Q: The target is a co-chaperone DjlA N-terminal domain-containing protein from Rhodospirillales.

Target sequence: MRQELQEIKVHIYEDGSISESELRLLRGLFAGGFGEEEAALLLDLNNVLSGEGLPEAFADLFVEMLAGYVVVDGAIDAARWEWMRSTMLNDNVIDAIELRLLGEIAARAKFVPDSLARYLK

Starting nanobody: QVQLQESGGGLVQAGGSLRLTCALSERDDSISVMGWFRQPPGKEREFVASLLLRDGSTHYTDSVKGRFTISRDNAENTLYLQMNSLKTEDTAVYYCAALEKYDSSNPYFTLYWGQGTQVTVSS

A: All structures and binding outcomes here are predictions, with no affinity measurements behind them.

Q: Numbering each chain sequentially, what does L111Y in the binder's CDR3 do?

A: It ranks far lower than the start, which remains the incumbent. L111 rests against target L102, and its backbone hydrogen-bonds to those of target Y119 and K121. Tyrosine may be too bulky here, though the variant has no reliable pose to show it.

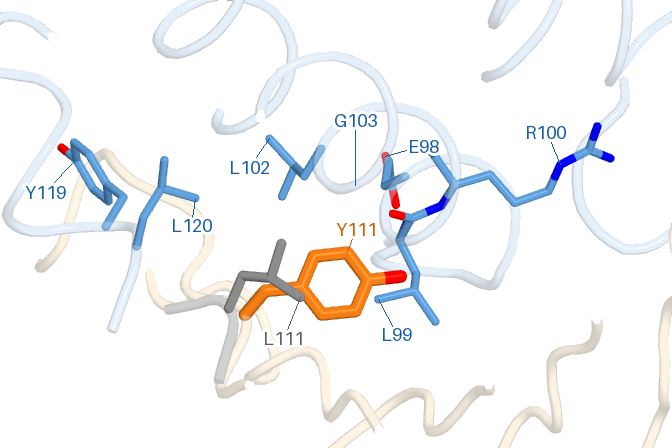
L111Y overlaid on the earlier pose near target L102 and Y119, with the old side chain gray, the new one orange and target residues blue. In every panel, a dashed line is a polar contact in that particular model; a bond that most other predictions lack is treated as absent in the text.

Q: What about F109I with Y112F, both in CDR3?

A: The pair is predicted to bind far worse. F109 lies against target M88, L89 and L102, while Y112 only grazes target K121. The new contacts are uncertain, but isoleucine may cover that hydrophobic patch less fully than a ring.

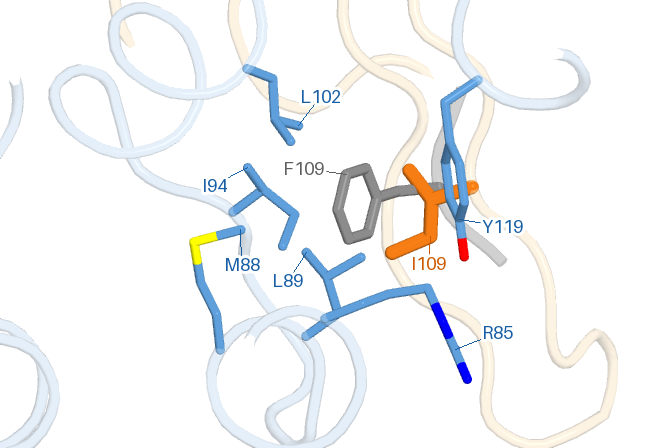
F109I beside target M88, L89 and L102.

Q: And Y112F with another CDR3 mutation, Y102L?

A: This step ranks lower than the incumbent and cannot be placed reliably. Leucine may lose Y102's contact with target L89, although Y112F could also contribute.

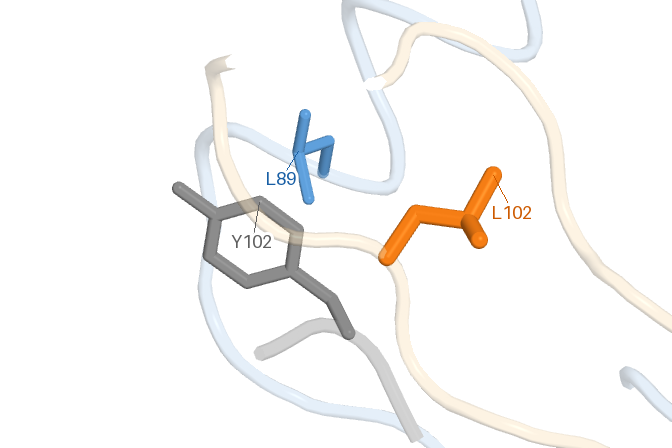
Y102L beside target L89.

Q: How does R54T in CDR2 fare with L111K?

A: It is expected to reduce affinity sharply. R54 merely brushes target I94, whereas L111K puts a charge where leucine meets target L102. That seems the likelier cost, but the binding geometry is unresolved.

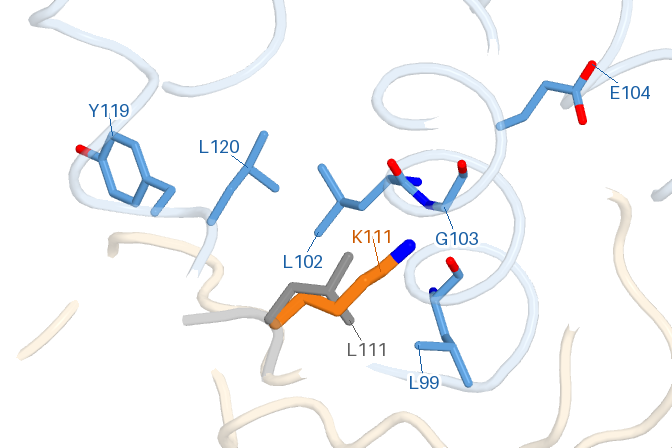
L111K overlaid on the earlier pose near target L102 and Y119.

Q: What happens with G35E in CDR1 plus F109H?

A: The modelled interface deteriorates badly, leaving no dependable pose. G35 just reaches target L99, so glutamate may crowd a nonpolar spot. Histidine also brings polarity to F109's hydrophobic patch, and either could be responsible.

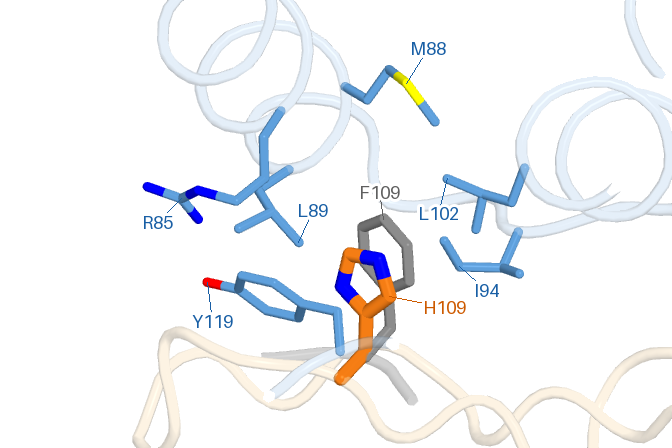
F109H overlaid on the earlier pose near target M88, L89 and L102.

Q: And G35R with T110V in CDR3?

A: They rank far lower, with no clear placement. Arginine may not fit beside target L99, and valine removes the hydroxyl from a residue touching target K121. This step cannot separate the two effects.

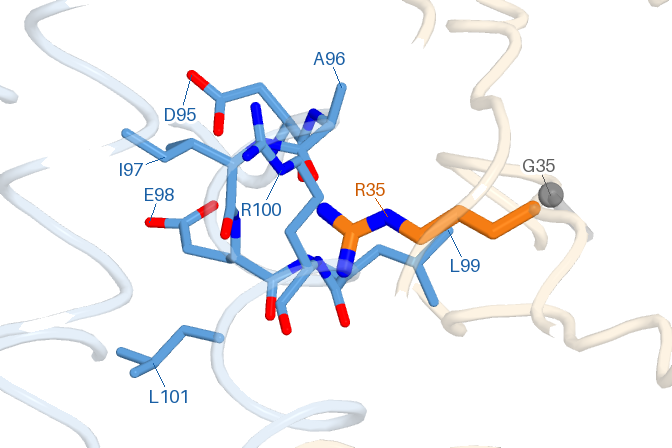
G35R overlaid on the earlier pose near target A96 and L99.

Q: What comes of S32G in CDR1 with L52M in CDR2?

A: Predicted binding is much worse. In the incumbent, S32 contacts target I94 and L52 contacts target D95. Both replacements are more flexible and might loosen the fit against that loop, though their contacts are unknown.

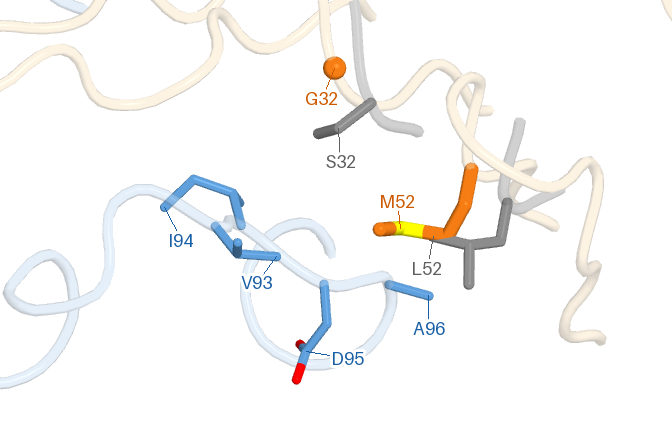
L52M and S32G beside target I94 and D95.

Q: What does S32I do alone?

A: It ranks far lower and yields no trustworthy pose. Although target I94 is hydrophobic, a branched side chain may need more room than serine's site offers.

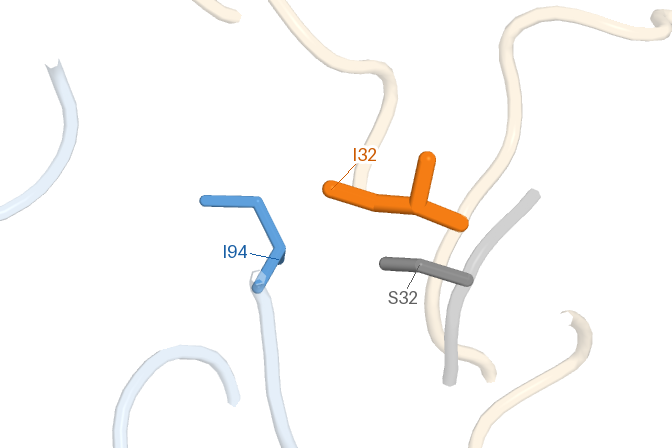
S32I beside target I94.

Q: How about L111N?

A: A large loss of affinity is expected. Asparagine is near leucine in size but polar, so the hydrophobic contact with target L102 probably matters, though no firm pose confirms this.

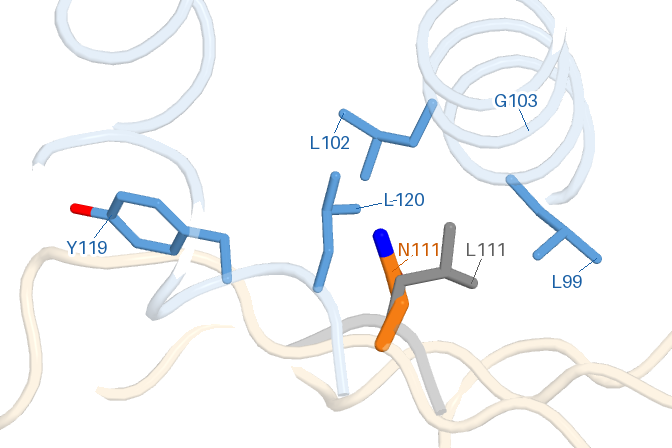
L111N overlaid on the earlier pose near target L102 and Y119.

Q: And G35D by itself?

A: It is predicted to bind far worse, with its placement unsettled. A carboxylate beside target L99 may be too large, costly to bury, or disruptive to the nanobody's own packing.

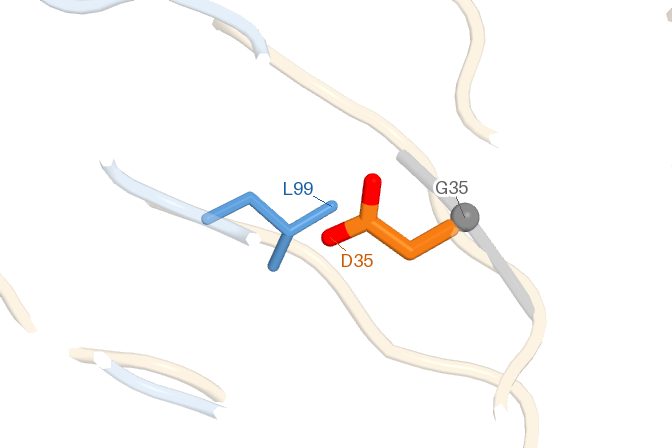
G35D overlaid on the earlier pose near target L99.

Q: What about G35A with T110I?

A: This step ranks far below the incumbent. Even a methyl may be too much near target L99, or isoleucine may suit target K121 less than threonine does. Without a credible pose, both remain possible.

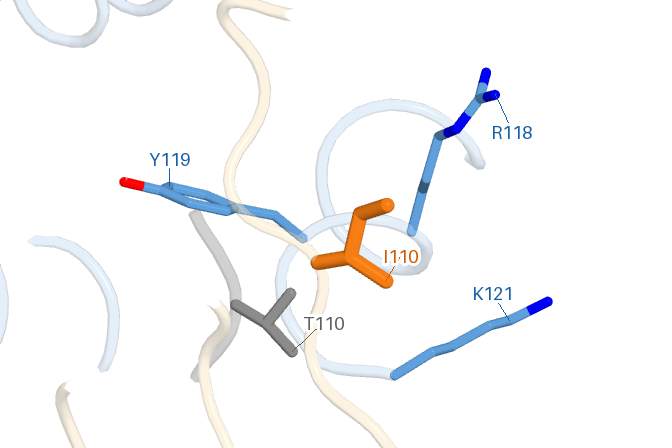
T110I beside target R118, Y119 and K121.

Q: How do S50D and L52S in CDR2 fare?

A: The modelled interface deteriorates greatly, and the new contacts cannot be assigned. S50 lightly touches target A96 and L99, where aspartate could bury a charge. Serine at 52 would offer less surface to target D95.

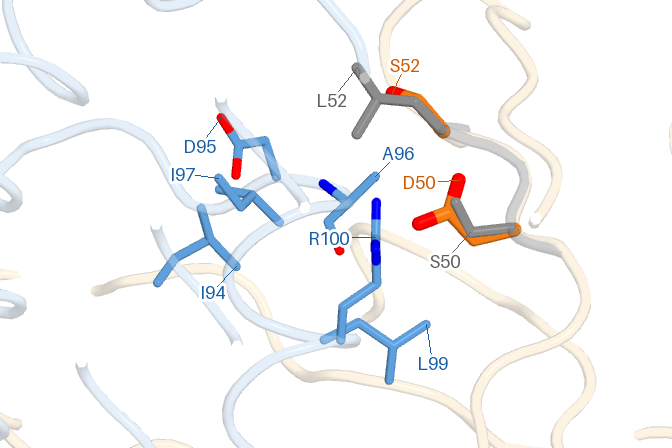
S50D and L52S overlaid on the earlier pose near target D95, A96 and L99.

Q: What if S32I is paired with L52F?

A: The pair ranks far lower, again without a settled pose. Both add bulk where the incumbent meets target I94 and D95. S32I is already damaging alone, so this says little about phenylalanine.

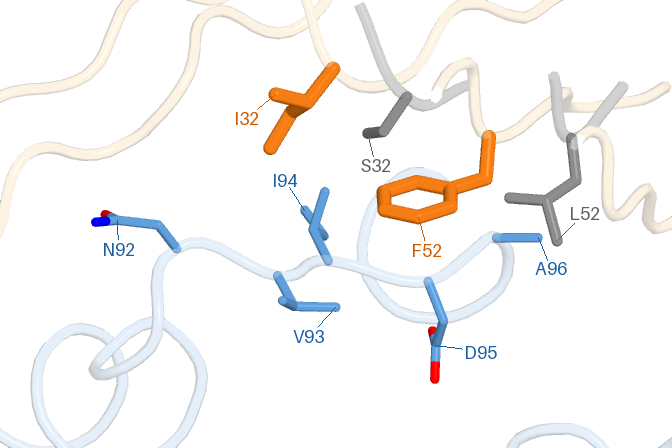
L52F and S32I beside target I94 and D95.

Q: And V33R in CDR1 with F109L?

A: They are expected to reduce affinity greatly. V33 nestles against target D95, A96 and L99, where arginine may be too long, while leucine may underfill F109's patch. The variant's pose is too uncertain to tell.

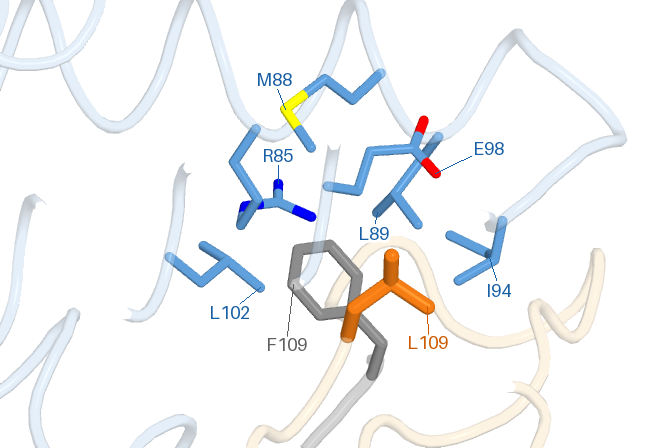
F109L overlaid on the earlier pose near target M88, L89 and L102.

Q: What does K101V in CDR3 do?

A: It ranks higher and becomes the incumbent. Valine keeps lysine's contact with target I94, and a compact, uncharged side chain plausibly suits that nonpolar neighbour better. Elsewhere, binder S50 gains a hydrogen bond to the backbone of target A96, and binder H59 gains one to target R100. Binder P107 replaces Y102 against target L89, suggesting that CDR3 resettles.

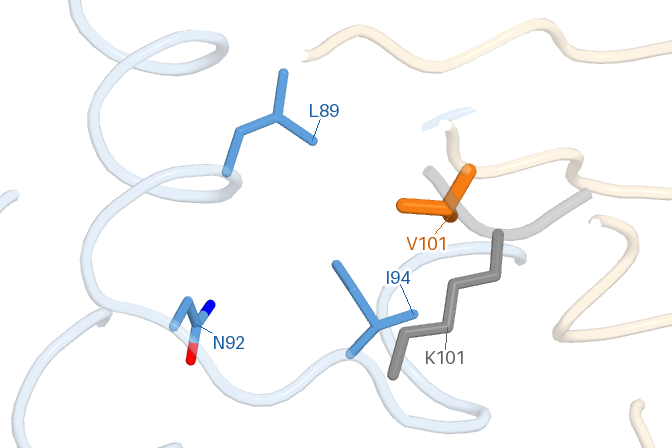
K101V beside target L89, N92 and I94.

Q: With K101V carried forward, what about S32N?

A: Predicted binding is about the same, so the incumbent keeps serine. S32 now only skims target I94, and asparagine makes no lasting target contact, so there may be little to lose.

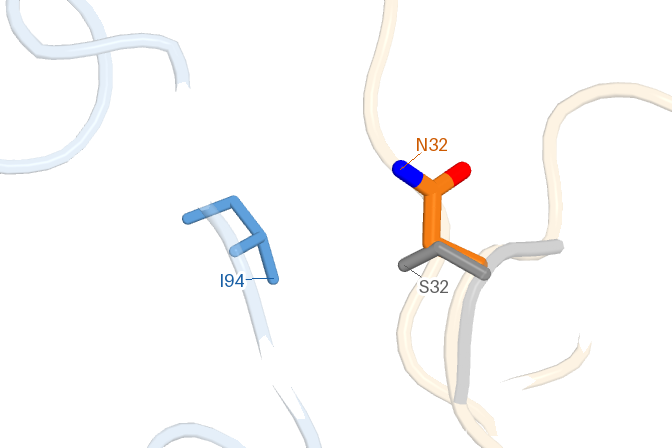
S32N beside target I94.

Q: And L99V with S105G, both in the binder's CDR3?

A: The modelled interface improves greatly, making this the incumbent. Binder L99 lies against target E98 and L102, whereas V99 meets target I94. Binder S32 gains a hydrogen bond to that isoleucine's backbone, and binder V33 trades target A96 for I94 and D95. A like-charge approach between binder D62 and target E56 also disappears.

The shorter valine may let CDR1 settle against the target loop. Position 105 makes no persistent target contact before or after, but glycine could help CDR3 bend, so neither mutation takes the credit alone.

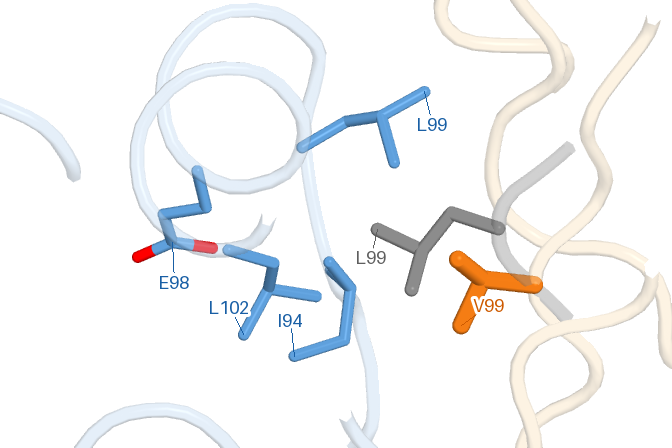
L99V beside target I94, E98, L99 and L102.

Q: Which design is best overall?

A: The one carrying L99V, K101V and S105G, which has a confidently modelled interface and is predicted to bind far better than the start.

Its sequence: QVQLQESGGGLVQAGGSLRLTCALSERDDSISVMGWFRQPPGKEREFVASLLLRDGSTHYTDSVKGRFTISRDNAENTLYLQMNSLKTEDTAVYYCAAVEVYDSGNPYFTLYWGQGTQVTVSS

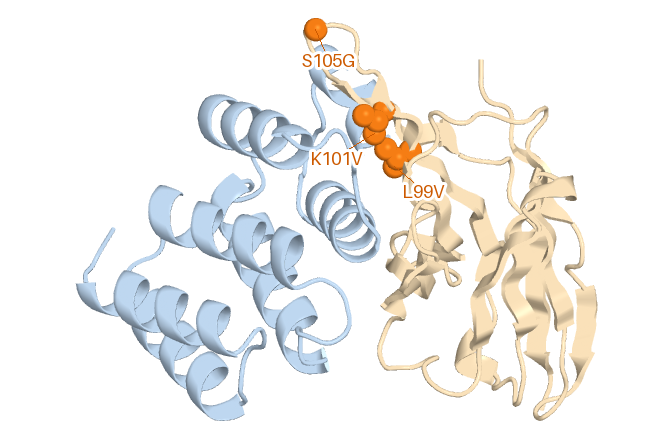
The final complex, with the target pale blue, the binder pale orange and side chains differing from the start as orange spheres.

Q: What does this target want from a binder?

A: The predictions favor closely fitted hydrophobic side chains in CDR3. Aromatic F109 spans target W81, L89, I94, L102 and Y119. L111 meets target Y119 and L120 and pairs its backbone with that of target R118. Compact valines suit positions 99, against target I94, and 101, now against target L89 and N92. Binder V33 and framework F37 cover target L99.

Around this core they favor polar partners: binder S32 and S50 hydrogen-bond to the target backbone, binder H59 and D103 to target R100 and N92 respectively, and binder K65 forms a salt bridge with target E56.

They disfavor tyrosine or asparagine at binder position 111, isoleucine at 32 and aspartate at 35. Keeping G35, V33, L52, F109 and T110 looks prudent, though for all but G35 the evidence comes only from paired mutations.